# Nanobody substitutions against a PEP-utilising enzyme mobile domain

The target here was a PEP-utilising enzyme mobile domain-containing protein from the Terrabacteria group, and the binder was a nanobody. The site poses a mixed chemical problem. One part is greasy and helical, with Pro56, Ala59 and Leu60 of the target. Beside it sits Glu81, a negative charge that wants hydrogen-bonding partners, and next to that Tyr82, which is aromatic but also polar. Small loop residues such as Ala61, Ala62 and Gly83 fill the gaps and leave little for a side chain to grip.

Everything below, structures and outcomes alike, was computed: a structure prediction model's interface score, not a laboratory assay, decided how each variant was labelled.

Target sequence: MPVRAEQQTGNTIKGLGASPGRVTATARVLRGPEDFGQMKQGDVLVAAITTPAWTPLFALAAAVVTDVGGPLSHSSIVAREYGVPAVLGTGVATHRIHSGDVITVDGSGGVVTLP

Starting nanobody sequence: QVQLVESGGGLVQPGGSLRLSCVASGFTISSYGMNWFRQAPGKEREFVAGVGISGRLKYYADSVKGRFTVSRDDAKNTVYLQMNSLKPEDTGVYYCKRNDRNNGRFLWGQGTQVTVSS

The two are predicted to dock like this:
């Protein structure tokens, strides 16, 4: 039997491991402030980019994943300050992940695993 | 055994002040961001305030901004919420919360009741 794990490298997303920790939880893809009400405690926050207006959502998030973000980005700074696992700068997270997906975020290794 | 214990709640008239404390035991808060949430009867818990690991980044819900101040004293293993200009809509059970960085569980305190009423 072929090893499905290697063929499933497409089920992972790599980025910057900006804040350590490993969590499996429900993803919530938010596109802007009008979506903030969709966020529930313990969701993984998935966004293209975050700004200071997004900061209260980090208090709800089990983890954070972004398309854009480097070591000095808003997401990186806040995730570390709140101790929230984060994988940032993935380039693709908001397109590959859908709200309701159960995903695993490894902020130490910089990897997100899709269903 | 790790736990968070809130205190300082009580009955206060509108416009009054209270200072809540959250004492951690079984761990040190120095490695964690710390948050306050509240829950009114029949409603979900809502974010009130948070303070980052360094103590420099503080965040507030719009409904409490300018009235509440969150702080931490890591030497005393304690988080505070100073609540000024209290309103009846601030009534609820106030919880202290810590994120668990490695497994996504949250550590919650037992809560302390705040009642703002004439």
């Amino acid at each position: 039997m072929p090893v499905r794990a290697e063929q499933q490298t497409g089920n992972t997303i790599k980025g910057l491991g900006a804040s350590p920790g490993r969590v499996t939880a429900t993803a919530r893809v938010l596109r802007g402030p009008e979506d903030f009400g969709q966020m529930k405690q313990g969701d993984v926050l998935v966004a293209a980019i975050t700004t200071p207006a997004w900061t209260p959502l980090f208090a709800l998030a089990a983890a954070v994943v972004t398309d854009v973000g480097g070591p000095l980005s808003h997401s990186s700074i806040v995730a570390r300050e709140y101790g929230v696992p984060a994988v940032l700068g993935t380039g693709v997270a908001t397109h590959r992940i859908h709200s309701g997906d159960v995903i695993t975020v490894d902020g130490s290794g910089g990897v997100v695993t899709l269903p | 055994q790790v736990q968070l214990v809130e205190s300082g709640g009580g009955l206060v008239q509108p416009g009054g002040s209270l200072r809540l404390s959250c004492v951690a035991s079984g761990f040190t808060i120095s490695s964690y961001g710390m948050n306050w949430f509240r829950q009114a009867p029949g409603k979900e818990r809502e974010f009130v305030a948070g303070v980052g690991i360094s103590g420099r980044l503080k965040y507030y819900a719009d409904s409490v901004k300018g009235r509440f101040t969150v702080s931490r004293d890591d030497a005393k293993n304690t988080v505070y919420l100073q609540m000024n200009s209290l309103k009846p809509e601030d009534t609820g059970v106030y919880y202290c919360k810590r994120n668990d960085r490695n497994n996504g569980r949250f550590l919650w305190g037992q809560g302390t009741q705040v009642t703002v009423s004439s």

Numbering runs sequentially along each chain, so it won't match the usual antibody schemes. In the starting model, the binder's framework residues Phe37 and Phe47 covered the greasy patch, its second CDR loop (CDR2) hydrogen-bonded to Glu81, and its third (CDR3) reached across Ala59, Gly83 and Gln41. Each variant below was built on the current lead, which at first was this starting design.

## 1. Ile53 to Gly with Asn102 to Arg

Here Ile53 to Gly, together with Asn102 to Arg, lowered predicted binding sharply, so the starting design stayed the current lead. Ile53 sits in CDR2, where its backbone hydrogen-bonded to the target's Glu81 and its side chain lay against the same residue. Asn102, in CDR3, only brushed Gly21 and Arg22 of the target. With both substitutions in place, the model could not settle on a position for either residue. Glycine has no side chain to replace isoleucine's contact, and an added arginine near the target's Arg22 probably brought like charges together. The pair can't be separated from this result.

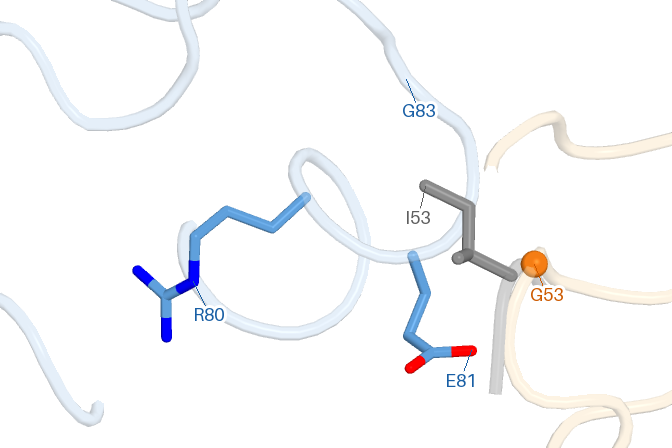
Close-up of Ile53 to Gly, with the old side chain in gray, the new residue in orange and the target's Arg80, Glu81 and Gly83 in blue. The close-ups each come from a single predicted structure, whose polar contacts are dashed; a bond that most other predictions lack is treated as absent in the text.

## 2. Gly52 to Pro with Gly104 to Asn

Introduce Gly52 to Pro and Gly104 to Asn together and what you got was a steep decline in predicted binding; the lead did not change. Gly52, in CDR2, lightly touched the target's Glu81 and Tyr82, while Gly104, in CDR3, grazed Val23. Neither replacement was placed with confidence. Proline is much more rigid than glycine, which may have disturbed the loop facing Glu81, but the double change leaves open how much each substitution contributed.

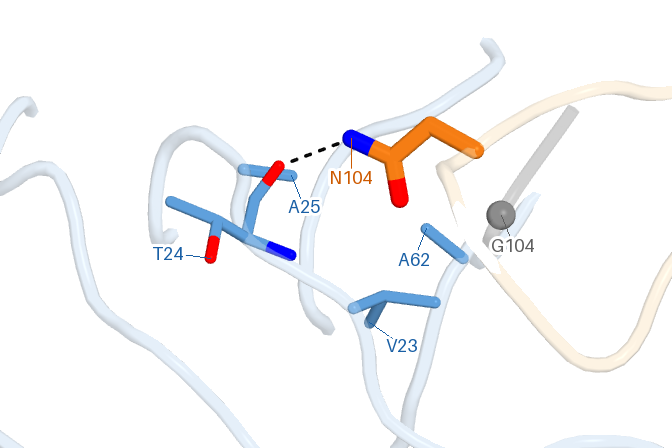
Close-up of Gly104 to Asn, with the target's Val23, Thr24, Ala25 and Ala62.

## 3. Ser54 to Asn with Gly104 to Val

The outcome of Ser54 to Asn plus Gly104 to Val for engagement of the target was a predicted loss, and the starting design remained the lead. In CDR2, Ser54 had hydrogen-bonded to the target's Glu81 through both its backbone and its side chain. Asn54 kept only the side-chain bond, and neighboring Ile53 lost one of its backbone bonds to Glu81. In CDR3, Val104 gave up glycine's light touch on Val23. Asparagine is polar like serine but larger, so the extra bulk may have shifted the loop.

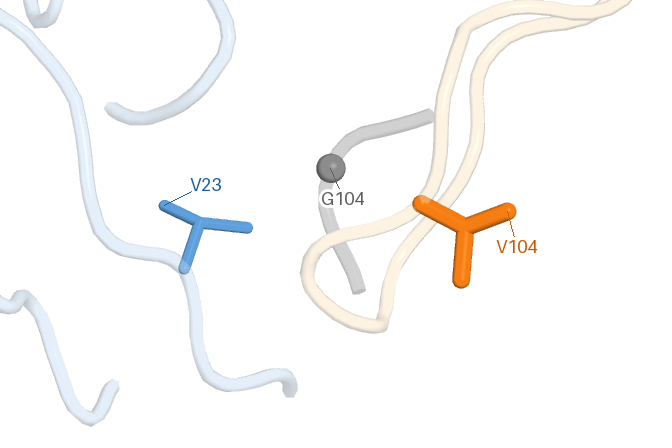
Close-up of Gly104 to Val, with the target's Val23.

## 4. Arg101 to Pro

Here Arg101 to Pro lowered predicted binding, and the lead stayed as it was. Arg101 is in CDR3, and its long side chain had rested against the target's Gly83. The model gave no trustworthy placement for Pro101. Proline is short, uncharged and stiff, so it probably could not reproduce what a long, flexible arginine did beside that glycine.

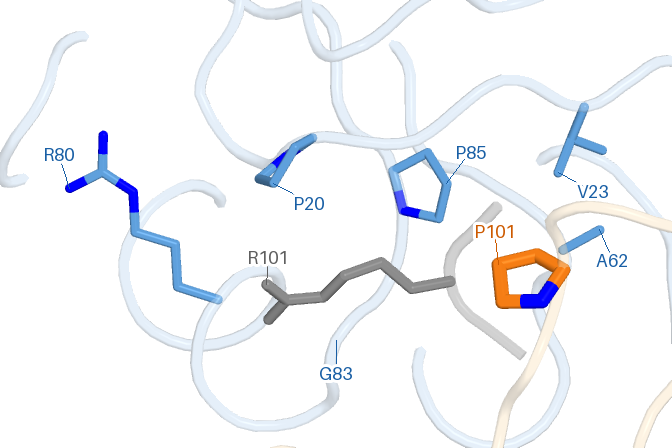
Close-up of Arg101 to Pro, laid onto the earlier design's pose, with target residues including Val23, Ala62, Arg80 and Gly83.

## 5. Ile53 to Gly with Asn103 to Asp

Introduce Ile53 to Gly alongside Asn103 to Asp and what you got was a large decline in predicted binding, leaving the starting design in front. The CDR2 change again removed the side chain that lay against the target's Glu81. Asn103, in CDR3, had made only passing contact with Arg22 and Val23. Neither new residue had a reliable position. An aspartate near Arg22 might look attractive on charge alone, but any such benefit did not show in this pairing. The missing isoleucine side chain is a plausible part of the reason.

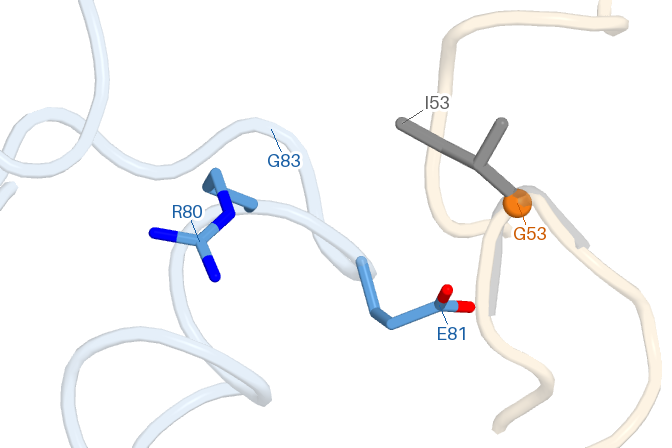
Close-up of Ile53 to Gly in this second pairing, with the target's Arg80, Glu81 and Gly83.

## 6. Arg105 to Pro

The outcome of Arg105 to Pro for engagement of the target was a predicted improvement, and this variant became the current lead. Position 105 is in CDR3, and neither arginine nor proline made a steady contact with the target there. The gains appeared at its neighbors: Asn99 now lay against Tyr82, the Asn102 side chain hydrogen-bonded to the backbone of Arg22, and Asn103 paired with Arg22 backbone to backbone. Proline restricts the chain, so it may have helped indirectly by favoring a loop shape that suits the target.

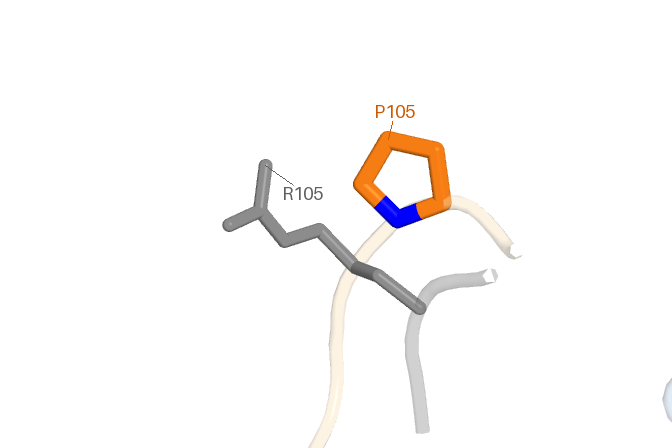
Close-up of Arg105 to Pro, where no target residue is close enough to be drawn.

## 7. Gly52 to Gln with Leu57 to Val

Here Gly52 to Gln, combined with Leu57 to Val, lowered predicted binding by a wide margin, so the Pro105 design stayed in the lead. Both positions are in CDR2. Gly52 skimmed Glu81 and Tyr82 of the target, and Leu57 lay against Glu81. Confidence in both placements was lost. Leucine to valine is a modest change in size, whereas glycine to glutamine adds a whole side chain at a close approach, so crowding is a reasonable suspicion, though not one this pair can prove.

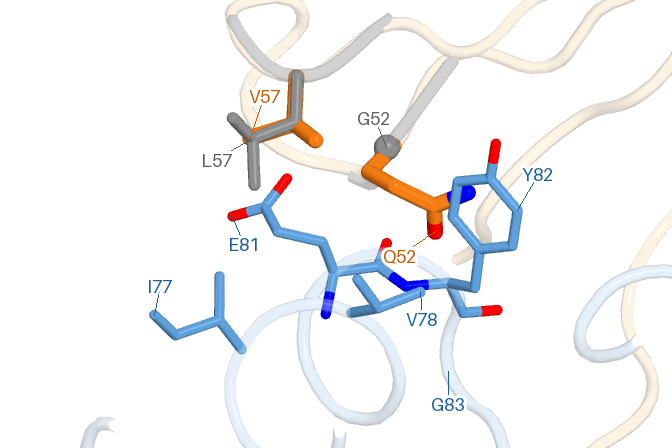
Close-up of Gly52 to Gln and Leu57 to Val, laid onto the earlier design's pose, with target residues including Val78, Glu81 and Tyr82.

## 8. Ile53 to Gly with Ser54 to Ile

Introduce Ile53 to Gly and Ser54 to Ile and what you got was a severe decline in predicted binding; the lead was unchanged. These adjacent CDR2 residues supplied much of the hydrogen bonding to the target's Glu81, and Ile53 added side-chain contact. Neither replacement held a dependable pose. The pair took the greasy side chain from position 53 and put one at 54, where serine's hydroxyl had bonded to Glu81. The hydrophobic group was evidently not interchangeable between the two sites, at least in this model.

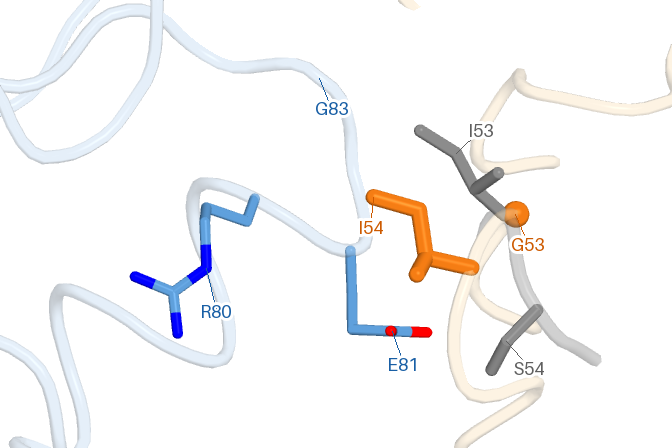
Close-up of Ile53 to Gly and Ser54 to Ile, with the target's Arg80, Glu81 and Gly83.

## 9. Gly33 to Ala with Gly104 to Asn

The outcome of Gly33 to Ala with Gly104 to Asn for engagement of the target was a predicted improvement, and the pair was carried forward as the new lead. Gly33 sits in the first CDR loop (CDR1), where it had just touched Glu81 and Tyr82. Ala33 settled against Tyr82, and its small methyl group plausibly suits that aromatic surface. Position 104 had no steady contact before or after. Elsewhere, Asn99 gained contact with Ala59, while Arg101 lost Gly83 and a backbone pairing with Arg22, and Asn102 lost its bond to Arg22. The credit can't be divided between the two substitutions.

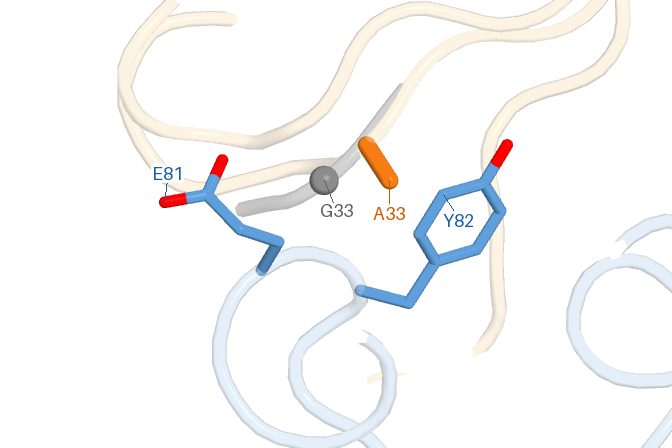
Close-up of Gly33 to Ala, with the target's Glu81 and Tyr82.

## 10. Gly55 to Asn with Asn104 to Gly

Here Gly55 to Asn, along with Asn104 back to Gly, lowered predicted binding heavily, and neither was kept. In CDR2, Gly55 had lightly met the target's Glu81; Asn55 had no lasting contact. Position 104 touched nothing steadily in either form. Arg101 picked up bonds to Ser19, Pro20 and Arg22, but Asn35 and Asn99 both came away from Tyr82, and Asn99 also left Ala59. New polar bonds at the edge apparently did not make up for losing the center, whichever substitution was responsible.

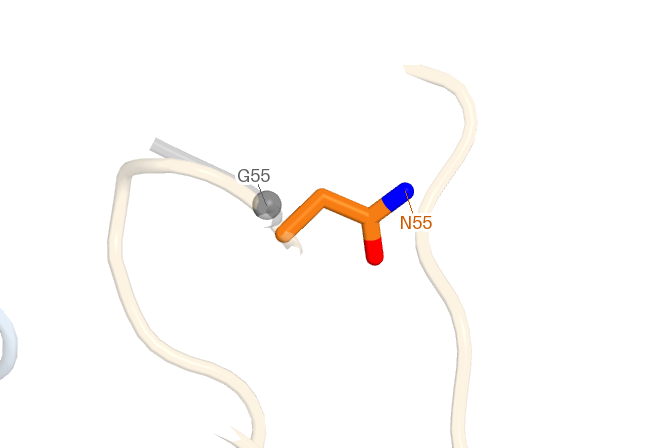
Close-up of Gly55 to Asn, where no target residue is close enough to be drawn.

## 11. Ser54 to Val with Asp100 to Leu

Introduce Ser54 to Val and Asp100 to Leu and what you got was an improvement in predicted binding, which made this pair the new lead. In CDR2, Val54 gave up serine's side-chain bond to the target's Glu81 but kept the backbone one, and Leu57 gained a backbone bond to the same residue. In CDR3, Asp100 had hovered near Gln41, Ala61, Ala62, Tyr82 and Gly83, and Leu100 rested on Ala62. Removing a negative charge from a mostly uncharged neighborhood is one likely factor, but the two changes were not tested apart.

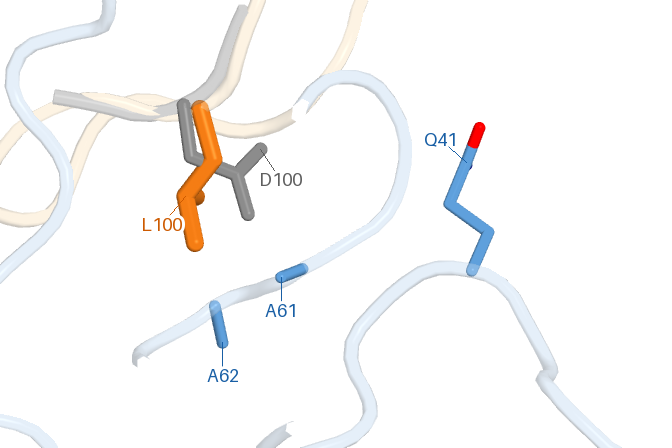
Close-up of Asp100 to Leu, with the target's Gln41, Ala61 and Ala62.

## 12. Asn99 to Gly

The outcome of Asn99 to Gly for engagement of the target was a predicted loss, and the lead held. Asn99, in CDR3, had lain against Ala59 and Tyr82 and used its side chain to hydrogen-bond to the backbone of Tyr82. Gly99 kept none of this. With no side chain, glycine could offer neither the bond nor the surface, which fits the decline well.

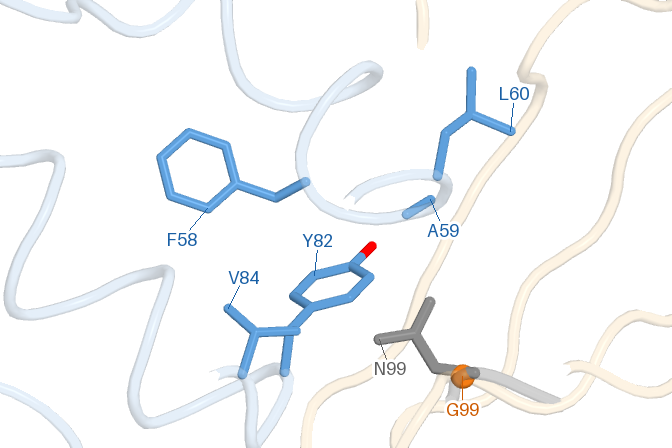
Close-up of Asn99 to Gly, with target residues including Ala59, Leu60 and Tyr82.

## 13. Leu57 to Ala

Here Leu57 to Ala kept predicted binding about steady, and the current lead was retained. In CDR2, Ala57 still lay against the target's Glu81 but lost the backbone bond to it. Asn99 also lost its bond to Tyr82, and Leu100 its contact with Ala62. Those losses would suggest a weaker interface, so the contacts don't account for the level result. The smaller side chain was at least tolerated here.

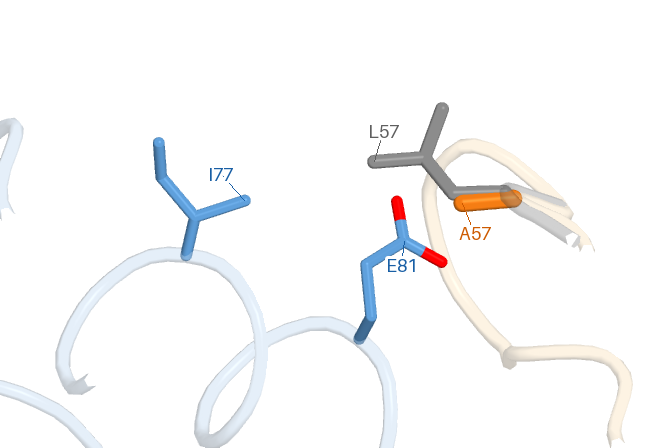
Close-up of Leu57 to Ala, with the target's Ile77 and Glu81.

## 14. Gly50 to Val

Introduce Gly50 to Val and what you got was a marked decline in predicted binding, so the lead stayed put. Gly50, at the start of CDR2, had only skimmed the target's Tyr82. Val50 pressed against it more fully, yet Asn35 lost both its hydrogen bond to Tyr82 and its packing there. Tyr59 shifted as well, leaving Val78 for Pro56, and Phe106 gained Gly42. The likely reason is size: valine's bulk took up room that Asn35 needed at the tyrosine.

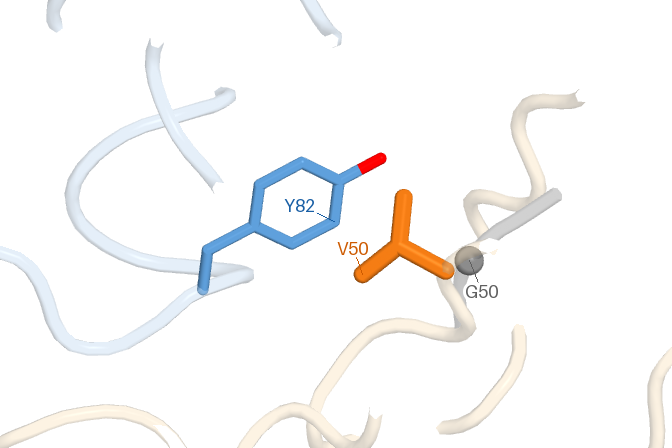
Close-up of Gly50 to Val, with the target's Tyr82.

## 15. Arg56 to Asn

The outcome of Arg56 to Asn for engagement of the target was a predicted loss, and the substitution was dropped. Arg56, in CDR2, had bonded to the target's Glu81 through its backbone. Asn56 made no lasting contact, and Leu100 drifted off Ala62. The lost bond was not a side-chain one, but taking a positive charge away from the neighborhood of an acidic residue may also have hurt.

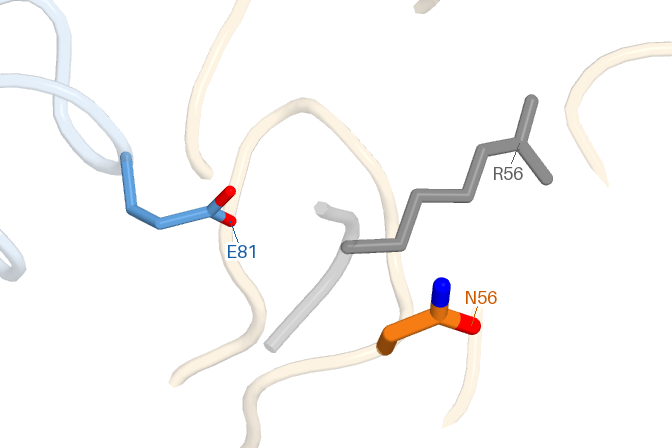
Close-up of Arg56 to Asn, with the target's Glu81.

## 16. Ile53 to Tyr with Leu100 to Val

Here Ile53 to Tyr, paired with Leu100 to Val, left predicted binding roughly where it was, and the lead was not replaced. Tyr53 kept the backbone pairing with the target's Glu81 and lay against both Glu81 and Gly83, though one backbone bond was lost. Val100 only grazed its surroundings, where Leu100 had rested on Ala62. Val54 gained contact with Glu81 and Phe106 with Ala59, while Asn99 left Ala59. Tyrosine, unlike glycine, has a large side chain to lay over Glu81, which may explain why this pair held up.

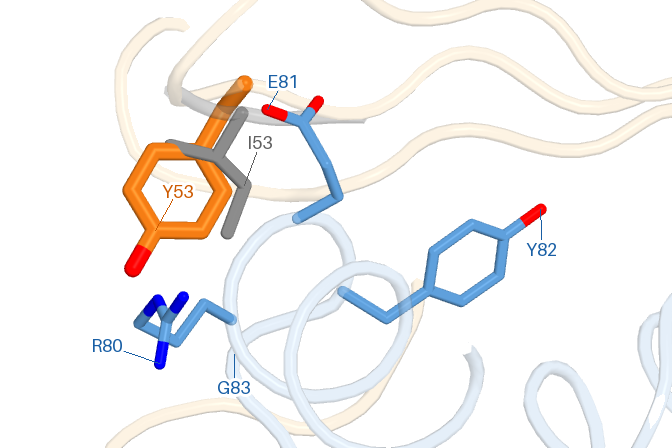
Close-up of Ile53 to Tyr, with the target's Arg80, Glu81, Tyr82 and Gly83.

## 17. Asn35 to Phe with Gly52 to Asn

Introduce Asn35 to Phe and Gly52 to Asn and what you got was a drastic decline in predicted binding; the lead survived. Asn35, in CDR1, had hydrogen-bonded to the target's Tyr82 and lain against it, while Gly52 in CDR2 just touched Glu81. The model was unsure where either new residue belonged. Phenylalanine is aromatic but cannot hydrogen-bond through its side chain, so the polar half of the Tyr82 contact had no replacement. Added bulk at position 52 may have contributed too.

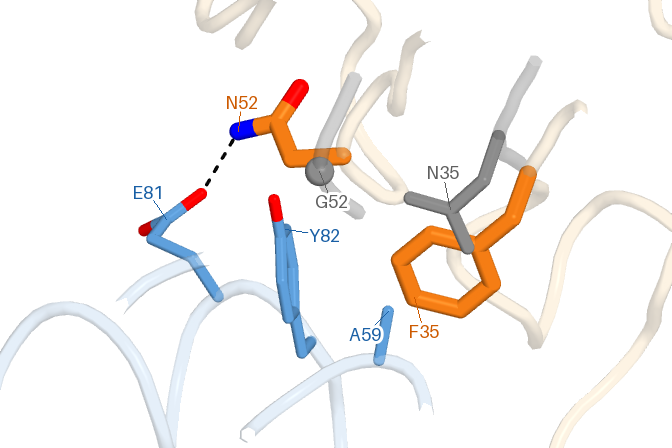
Close-up of Asn35 to Phe and Gly52 to Asn, with the target's Ala59, Glu81 and Tyr82.

## 18. Leu100 to Thr

The outcome of Leu100 to Thr for engagement of the target was a predicted improvement, and Thr100 entered the lead. In CDR3, Leu100 had rested on the target's Ala62; Thr100 only lightly met Ala61, Ala62, Tyr82, Gly83 and Val84. Arg101 regained its place against Gly83, while Asn99 lost Ala59. On contacts alone this looks like an even trade, so the reason for the gain is not clear. Threonine is smaller and more polar than leucine, and uncharged, which this shallow spot seems to accept.

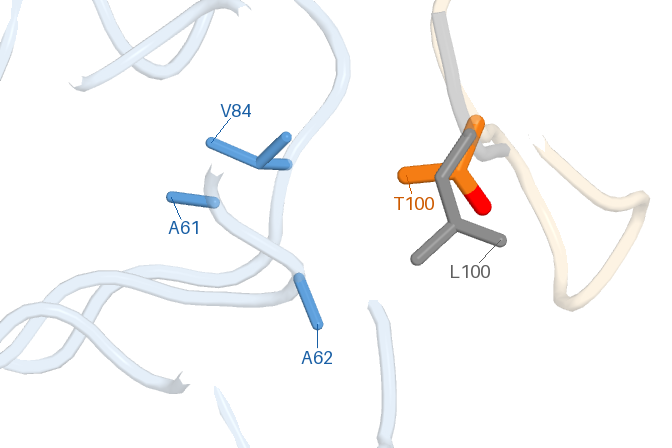
Close-up of Leu100 to Thr, with the target's Ala61, Ala62 and Val84.

## 19. Tyr59 to Lys with Phe106 to Arg

Here Tyr59 to Lys, together with Phe106 to Arg, lowered predicted binding drastically, and the Thr100 design remained the lead. Tyr59, in CDR2, had covered Thr55, Val78, Glu81 and Tyr82 of the target. Phe106, in CDR3, lay on Gln41 and Leu60. Neither charged replacement could be placed with confidence. Swapping two aromatic rings for flexible, charged chains probably cost the broad contact that both had provided, though the share of each is unknown.

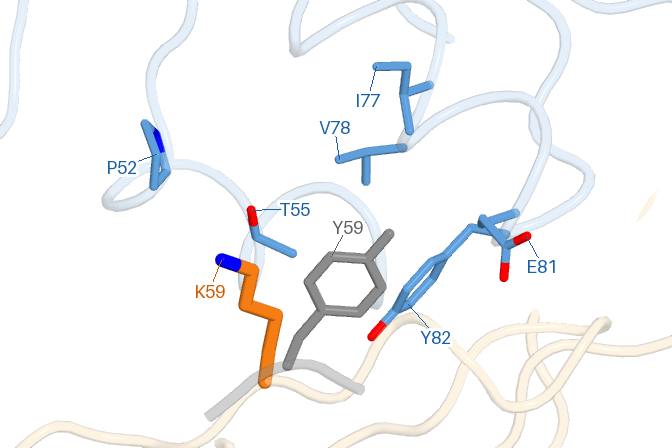
Close-up of Tyr59 to Lys, with target residues including Thr55, Val78, Glu81 and Tyr82.

## The best design, and what this target wants

The overall best was the Thr100 variant, which carried Gly33 to Ala, Ser54 to Val, Asp100 to Thr, Gly104 to Asn and Arg105 to Pro relative to the start. It was predicted to bind far better than the starting design, with a confidently modelled interface. Whether it binds in reality is unknown.

Final sequence: QVQLVESGGGLVQPGGSLRLSCVASGFTISSYAMNWFRQAPGKEREFVAGVGIVGRLKYYADSVKGRFTVSRDDAKNTVYLQMNSLKPEDTGVYYCKRNTRNNNPFLWGQGTQVTVSS

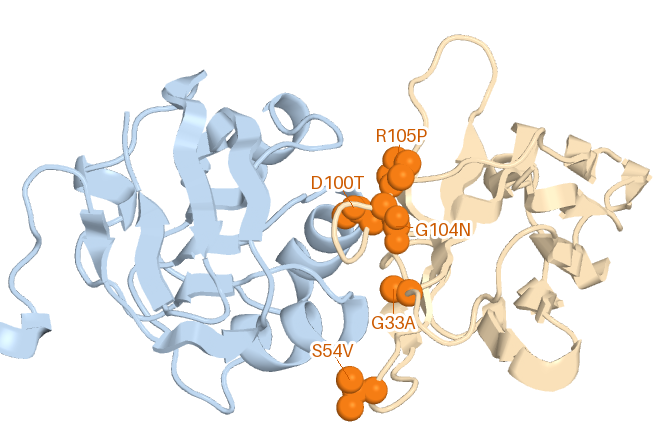
The whole final complex, with the target in pale blue, the binder in pale orange and the side chains that differ from the start as orange spheres.

The predictions favor a binder that surrounds Glu81 and Tyr82 while covering the greasy helix beside them. For Glu81, the CDR2 backbone from 53 to 57 did most of the hydrogen bonding. Position 53 seems to want a sizeable side chain: isoleucine served, tyrosine was tolerated in a pair, and glycine sat in a sharply worse variant every time, though never alone. Valine at 54 was compatible with a better design, arginine is favored over asparagine at 56, and 57 accepted alanine.

For Tyr82, the predictions favor small polar side chains, Asn35 and Asn99, with alanine at 33. Only the Asn99 result comes from a single substitution. Phe37 and Phe47 covered Ala59 throughout and were never varied. Tyr59 and Phe106 look best left aromatic, although they were only changed together.

In CDR3, Arg101 is favored over proline, and proline over arginine at 105. Position 100 did well with uncharged side chains, threonine best of all. Asparagine at 104 appeared in both a better and a far worse pair, so its own effect remains open.

What to avoid is mostly bulk where the binder's CDR2 runs close to the target. Valine at 50 was sharply unfavorable by itself, and every replacement of Gly52 sat in a sharply worse pair. Extra contacts at the edge, the predictions suggest, are a poor trade for the ones around Tyr82.